Mutating a nanobody against a Mycobacteriaceae F420-dependent NADP oxidoreductase

The surface covered by this nanobody was a patch of strands and loops, bordered by helices, on a coenzyme F420-dependent NADP oxidoreductase family protein from Mycobacteriaceae. It offered both hydrophobic side chains and exposed backbone.

Target sequence: MLFSVYWPRLPAVLSATGPIAGKIVIDTMNPLRVDEHFQHSHDLEFMARSSTTEKLQRELPDARVVKAFSTMPSQLLDIRLWHDTPTPPPVFLAGDDTAAKAVVATLARDAGFTALDTGHAAAARSIEQLGVLTHQVGKHNFGGEYQNLAPAILRAGPAVAIGAK

Starting nanobody: QVQLQESGGGLVQAGGSLRLSCAASAAIPGLNAVGWYRQAPGKERAAAAAASSFGSTAAADSVKGRFTISRDNAKNTVYLQMNSLKPEDTAVYYCAASEGNSSEVKYWGQGTQVTVSS

Predicted structure:
Amino acid sequence: MLFSVYWPRLPAVLSATGPIAGKIVIDTMNPLRVDEHFQHSHDLEFMARSSTTEKLQRELPDARVVKAFSTMPSQLLDIRLWHDTPTPPPVFLAGDDTAAKAVVATLARDAGFTALDTGHAAAARSIEQLGVLTHQVGKHNFGGEYQNLAPAILRAGPAVAIGAK
Amino acid sequence: QVQLQESGGGLVQAGGSLRLSCAASAAIPGLNAVGWYRQAPGKERAAAAAASSFGSTAAADSVKGRFTISRDNAKNTVYLQMNSLKPEDTAVYYCAASEGNSSEVKYWGQGTQVTVSS
Repeated sequence: MLFSVYWPRLPAVLSATGPIAGKIVIDTMNPLRVDEHFQHSHDLEFMARSSTTEKLQRELPDARVVKAFSTMPSQLLDIRLWHDTPTPPPVFLAGDDTAAKAVVATLARDAGFTALDTGHAAAARSIEQLGVLTHQVGKHNFGGEYQNLAPAILRAGPAVAIGAK
Repeated sequence: QVQLQESGGGLVQAGGSLRLSCAASAAIPGLNAVGWYRQAPGKERAAAAAASSFGSTAAADSVKGRFTISRDNAKNTVYLQMNSLKPEDTAVYYCAASEGNSSEVKYWGQGTQVTVSS
């Protein structure tokens, strides 16, 4: 289990050395490949048909795998950096275990972030594509610097109904 | 604070084998790439082998076919299997890790000496 903000709580190490049945495992990974020049990039072929979350759940079938904390590097998972930001980036969640997602959502909220559920484990594919998008935005708009970027969801307010009284 | 610790270095005859291990003191958030770098006497530190988060690997041409990198994500540990060692492989070997989607190294180990005698 990997937590980006609260690393002293690493049950993933204990899960790896002992029984992991019923344990919550947080997947913070992105599906990268490395080329012959030691450059890392998203593995787009793998991403077309899978996710790190689905792969990890298959490797740990008795674990309760939850995708979380994967759309920001750890340096941005400090709510104090966002105090002047009207819409801080949320933590996106995916996984097949509703109760495990609720636990991880509580951890995200305790850290000061909103948590947005995206659905079953296969929704992790969409979350991982946000990493691709963030990299592309950094490349084309910020001179290749994407380490300080994080995606957010803006929600518009409802329209005011005319004559509603 | 994350620290990387190498082990398994030492003195070995040419043609021999060594296995290096790199363990992280804590899991690194978003850790997606790990690698082994080496610095021979009088030379700059250079990449020897790297692994991605789920099994993609690369090796420098000088060690390709002889060095194999692997990782155990459950143990948060990376291994470098070095076979058919040559005197030119003599170097300090450093474990390195990036964070997030970056190829840039953020964490370095202290290094372990590998010495290959004739």

Numbering is sequential along each chain, without an antibody scheme. All structures and binding changes were computed, and none was checked by experiment.

Trial 1 made Ala27Val/Pro29His/Ser53Arg/Gly100Met in the starting nanobody, the initial working design. Pro29 had rested on target Ser74 and Ser53 had hydrogen-bonded to the target's Asn30 backbone, while the others lacked steady partners. Computed binding stayed about level, and the mutations were dropped. The variant could not be placed reliably, so its contacts were unknown.

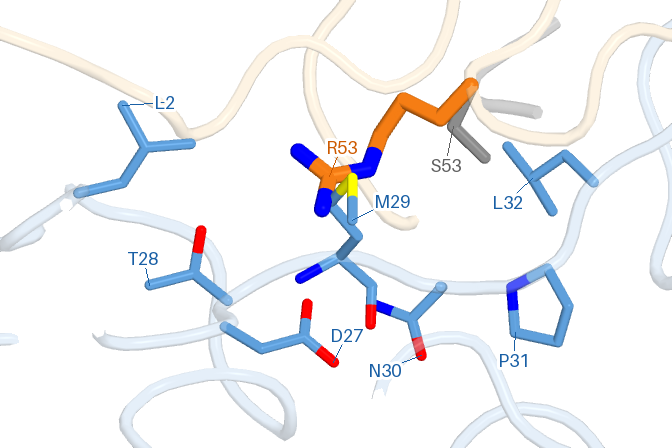
Ser53Arg overlaid on the earlier pose near target Met29 and Asn30, with the old side chain gray, the new orange and the target blue. In every panel, a dashed line is a polar contact in that particular model; the discussion ignores those that don't recur across predictions.

Trial 2, Pro29Leu/Asn32Leu/Ser52Phe/Phe54Trp, changed residues touching target Ser74, Asn30, Arg33 and Phe46, respectively. The set was expected to hurt binding. No dependable pose emerged, but losing the polar Asn32 and Ser52, both bonded to target backbone, may have contributed.

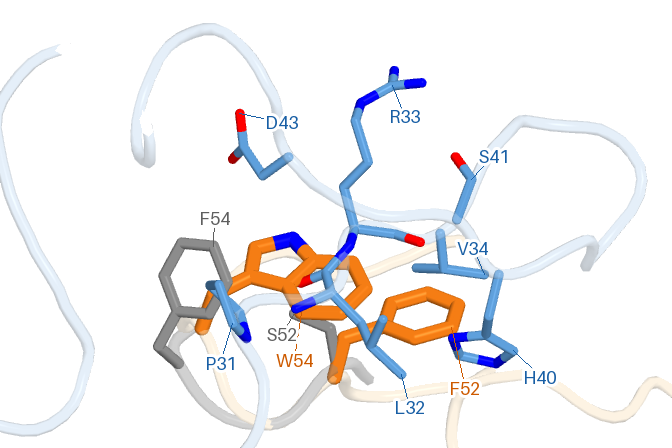
Phe54Trp and Ser52Phe overlaid on the earlier pose near target Pro31, Leu32 and Arg33.

Trial 3, Pro29Leu/Ser53Ile/Ser98Thr/Glu104Arg, replaced partners of target Ser74 and Asn30, plus two CDR3 residues without stable contacts. Computed binding went down, and the pose was too uncertain to show why.

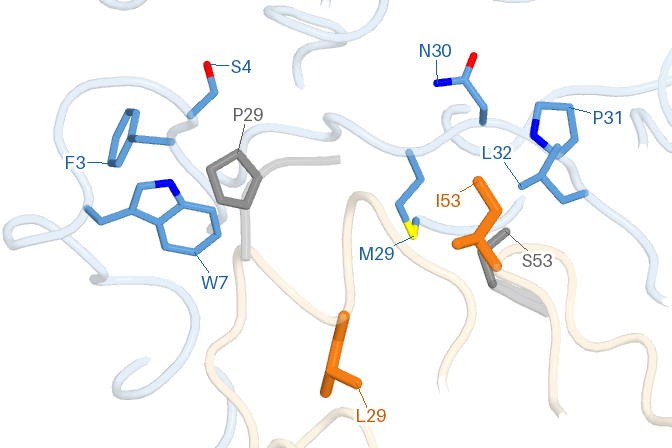
Pro29Leu and Ser53Ile overlaid on the earlier pose, with target Phe3, Trp7 and Asn30.

Trial 4 was Ala26Arg/Ala33Val/Ser52Trp/Ser102Gly. Ala26 had no regular partner, while the others met target His40, Arg33 and Gln147, respectively. The variant was predicted to bind more weakly. Without a trustworthy pose, the cause stayed open.

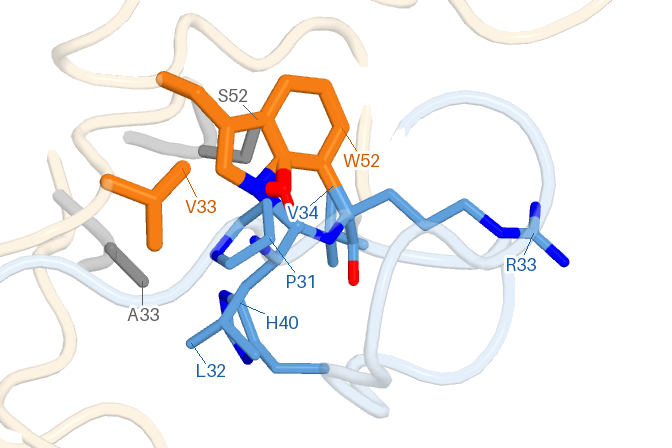
Ser52Trp and Ala33Val with target Leu32, Arg33 and His40.

Trial 5, Phe54Leu, changed a CDR2 ring lying against target Pro31, Phe46 and Lys55. Computed binding went up sharply, and this became the working design. The nanobody shifted, and Leu54 met target Pro31, Leu32, Asp43 and Phe46, while Ser53 reached target Met29. The smaller, branched side chain probably fitted this largely hydrophobic patch better.

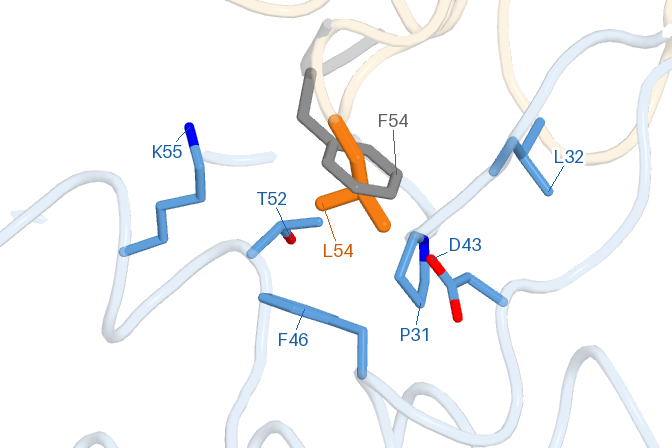
Phe54Leu among target Pro31, Leu32, Asp43 and Phe46.

Trial 6 was Ile28Leu/Gly30Arg/Ala33Ile/Ser53Tyr. Ile28 had no steady contact, Gly30 grazed target Thr28, Ala33 touched target His40, and Ser53 bonded to the target backbone at Asn30 and Leu32. The combination was expected to help and was carried forward. In a shifted pose, Tyr53 lay against target Met29, Thr52 and Lys55 and hydrogen-bonded to Glu59 and the Leu56 backbone. Ile33 covered target Leu32 and His40, and Arg30 bonded to target backbone around Ser15. Tyrosine's ring and hydroxyl plausibly suited the partly polar helix, though no mutation was isolated.

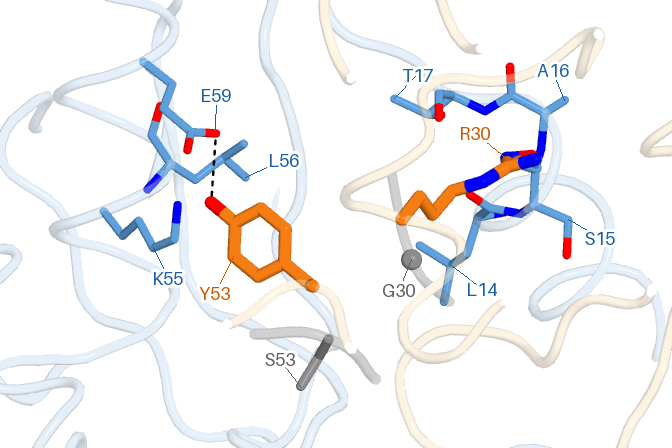
Ser53Tyr and Gly30Arg with target Ser15, Lys55, Leu56 and Glu59.

Trial 7, Ala59Phe/Tyr107Gly, changed peripheral residues: Ala59 brushed target Glu36 and Phe38, and Tyr107 brushed target Ser15. The variant was predicted to bind more tightly and became the working design. Neither new residue made much contact, but the nanobody moved, bringing Ala27 onto target Leu14 and Leu28 onto target Leu2 and Phe3. The benefit may therefore have been indirect, through hydrophobic packing by CDR1.

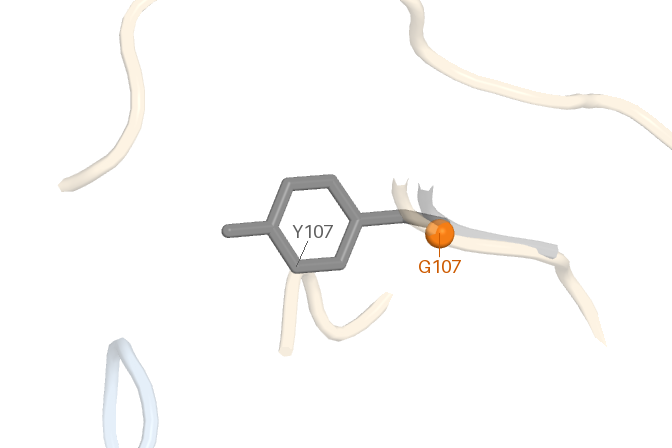
Tyr107Gly, with the old binder overlaid on the new pose and no target residue near enough to draw.

Trial 8, Leu31Gly, removed a CDR1 side chain that only skimmed target Met29. Computed binding fell. Gly31 still skimmed it, but the pose moved and neighboring residues lost contacts with target Leu14, Ile26 and Thr28. Leucine may have supported the loop's shape in a way flexible glycine could not.

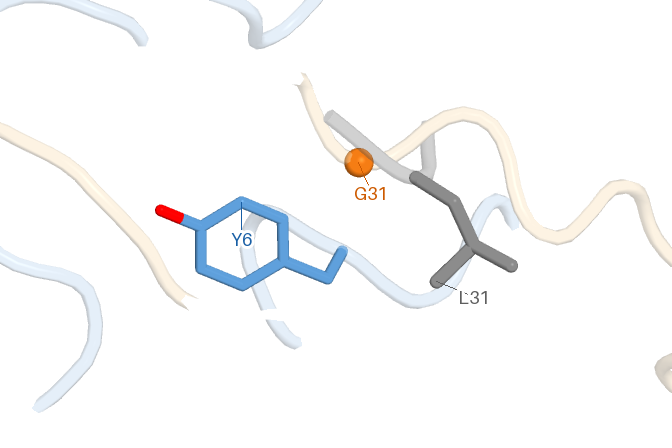
Leu31Gly with target Tyr6.

Trial 9, Tyr53Ser/Leu54Phe, reverted the CDR2 residues touching target Glu59 and Asp43, respectively. This was expected to hurt badly. Ser53 kept only target Met29, and Phe54 moved toward target Thr52, Lys55 and Glu59. Its ring seemed to take over tyrosine's site without supplying the hydrogen bonds, leaving leucine's patch behind.

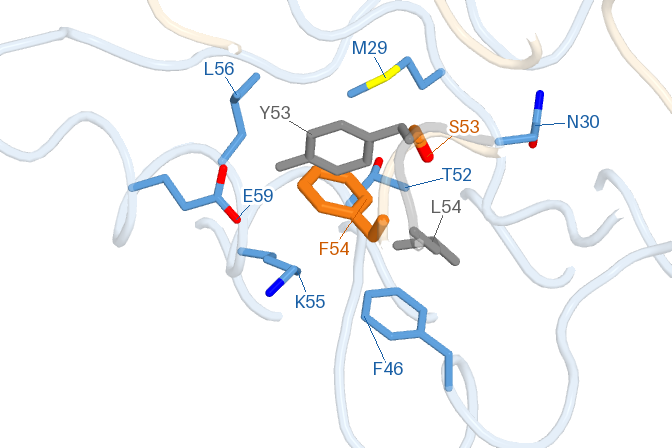
Leu54Phe and Tyr53Ser with target Met29, Thr52, Lys55 and Glu59.

Trial 10, Asn32Phe, replaced a CDR1 residue that touched target Met29 and bonded to the Asn30 backbone. Computed binding dropped steeply. Phe32 sat against target Thr28 and Met29, but the hydrogen bond vanished and binder Leu28 lost its packing. Added hydrophobic surface apparently could not replace a well-placed amide.

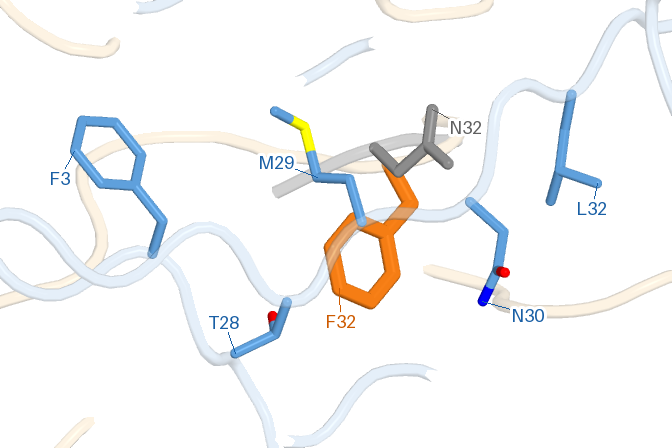
Asn32Phe beside target Thr28, Met29 and Asn30.

Trial 11 rewrote CDR3 with Glu99Asp/Gly100Pro/Asn101Glu/Ser102Ala. Glu99 had hydrogen-bonded to target Ser74, Asn101 to target His42 and His135, and the Ser102 backbone to target His40, which Gly100 grazed. Predicted binding weakened. Pro100 gained packing on target Leu32 and His40 and a backbone bond to Tyr146, but the old hydrogen bonds were lost, which probably outweighed those gains.

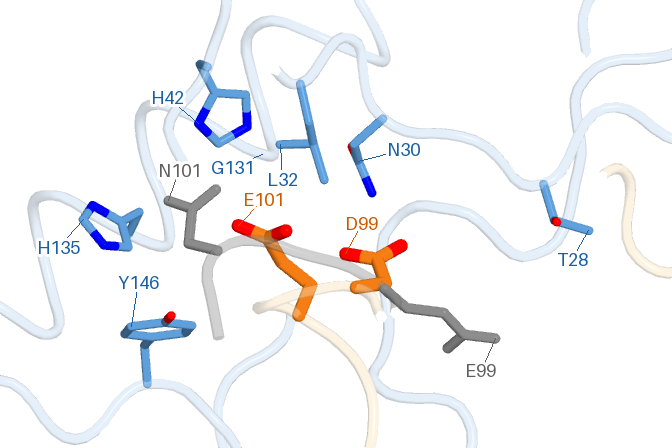
Asn101Glu and Glu99Asp, with the old binder overlaid on the new pose, near target His42, His135 and Tyr146.

Trial 12, Ser56Gly, trimmed a CDR2 residue that lay on target Arg33 and Val34 and bonded to the latter's backbone. The mutation was expected to hurt. Gly56 hardly reached either residue, suggesting that serine helped fasten the loop to this strand.

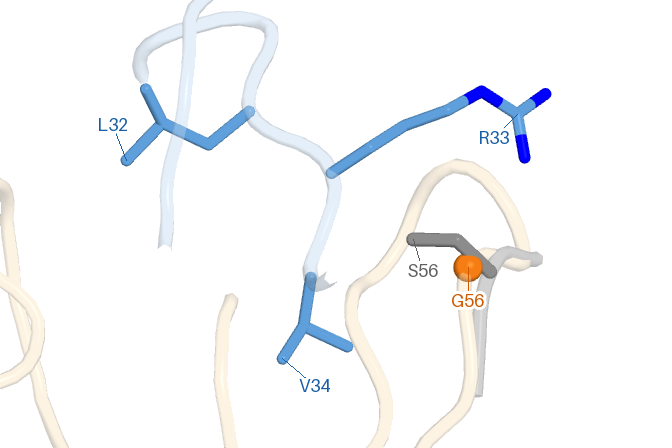
Ser56Gly beside target Leu32, Arg33 and Val34.

Trial 13 was Arg30Phe/Ser52Val. Arg30 by then lay on target Met29 and Leu56 with a backbone bond to Thr28, and Ser52 bonded to the target's Leu32 backbone. Computed binding went down. Phe30 kept the packing and Val52 met target Arg33 and Val34, but the hydrogen bonds disappeared, a likely cost that could not be pinned on either mutation.

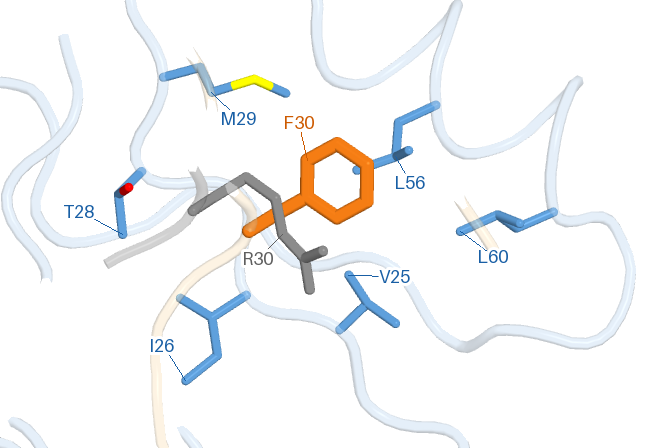
Arg30Phe with target Thr28, Met29 and Leu56.

Trial 14, Asn32Trp/Ile33Ser/Ser98Ile/Glu99Ser, replaced the hydrogen-bond partners of target Asn30 and Ser74, along with Ile33 and Ser98 beside target His40. The variant was predicted to bind far more weakly. Trp32 reached target Val5 and Tyr6 in a shifted pose and Ile98 met His40, while Ser33 and Ser99 made only faint contact. Lost hydrogen bonds and lost Ile33 packing may both have mattered.

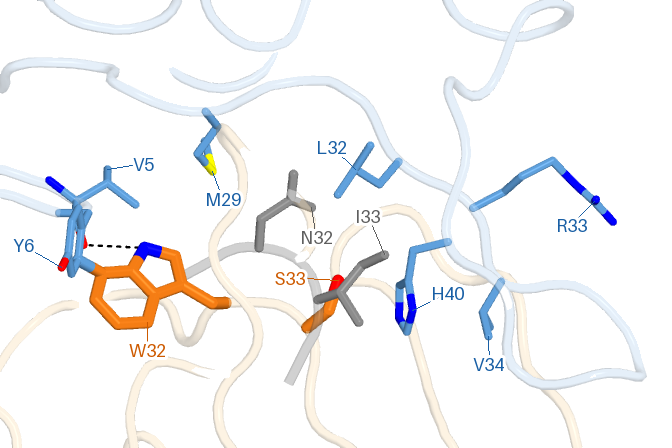
Asn32Trp and Ile33Ser with target Val5, Tyr6 and His40.

Trial 15 was Leu54Phe/Ser56Arg/Ser98Thr/Asn101Pro. Leu54 had occupied the patch around target Pro31, Ser56 and Asn101 had bonded to target Val34 and His42, respectively, and Ser98 had grazed target His40. Computed binding fell a long way. Arg56 formed a salt bridge with target Asp43 but approached the positive Arg33. Thr98 gained a bond to target His40, while Pro101 lost asparagine's hydrogen bonds. Repulsion, lost bonds and the returning ring were all plausible causes.

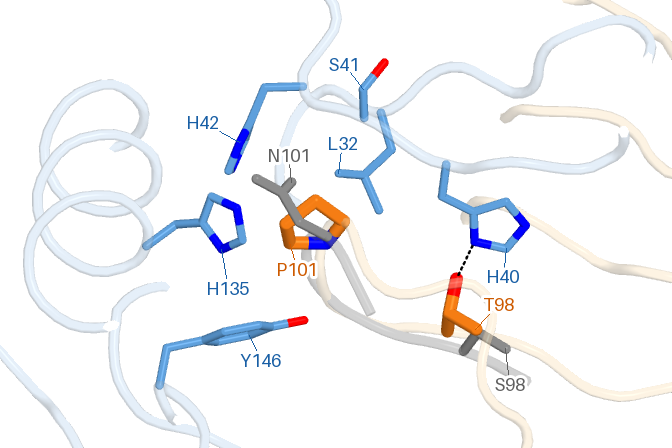
Asn101Pro and Ser98Thr with target His40, His42 and His135.

Trial 16 made Leu54Phe alone, where leucine touched target Pro31, Asp43, Phe46 and Lys55. It was expected to hurt greatly. Phe54 stayed in the patch but lost Asp43, and the pose shift cost CDR1 its contacts with target Leu2, Phe3 and Leu14. As trial 5 suggested, the ring probably kept the nanobody from seating well.

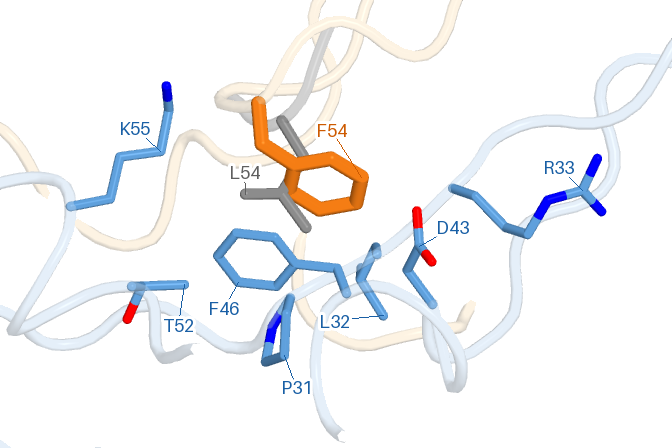
Leu54Phe among target Pro31, Asp43, Phe46 and Lys55.

The best design came from trial 7 and carried Ile28Leu/Gly30Arg/Ala33Ile/Ser53Tyr/Phe54Leu/Ala59Phe/Tyr107Gly. It was predicted to bind much more tightly than the start.

Final sequence: QVQLQESGGGLVQAGGSLRLSCAASAALPRLNIVGWYRQAPGKERAAAAAASYLGSTAFADSVKGRFTISRDNAKNTVYLQMNSLKPEDTAVYYCAASEGNSSEVKGWGQGTQVTVSS

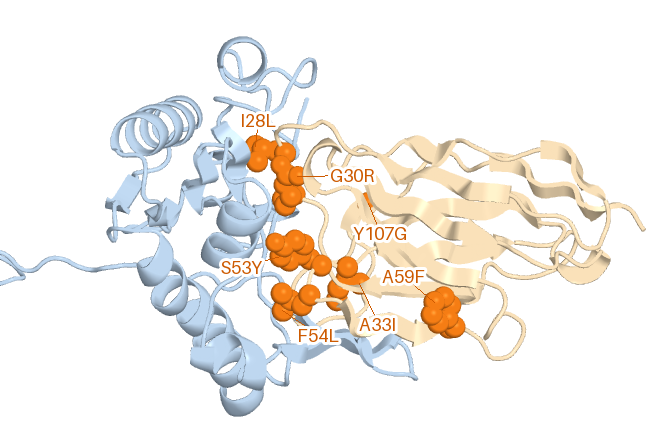
The final complex, with the target pale blue, the binder pale orange and side chains differing from the start as orange spheres.

The predictions most clearly favored leucine at binder position 54, against target Pro31 and Phe46, and small polar residues facing target backbone, namely Asn32 and Ser56. With support only from combined mutations, they also favored Tyr53 against the helix bearing target Glu59, hydrophobic Ile33 over target Leu32 and His40, and hydrogen bonding from Ser52, Glu99 and Asn101. In CDR1, Ala27, Leu28 and Arg30 supplied packing, perhaps braced by Leu31. The predictions argued against phenylalanine at binder position 32 or 54, glycine at 31 or 56, and generally against trading hydrogen bonds for purely hydrophobic bulk.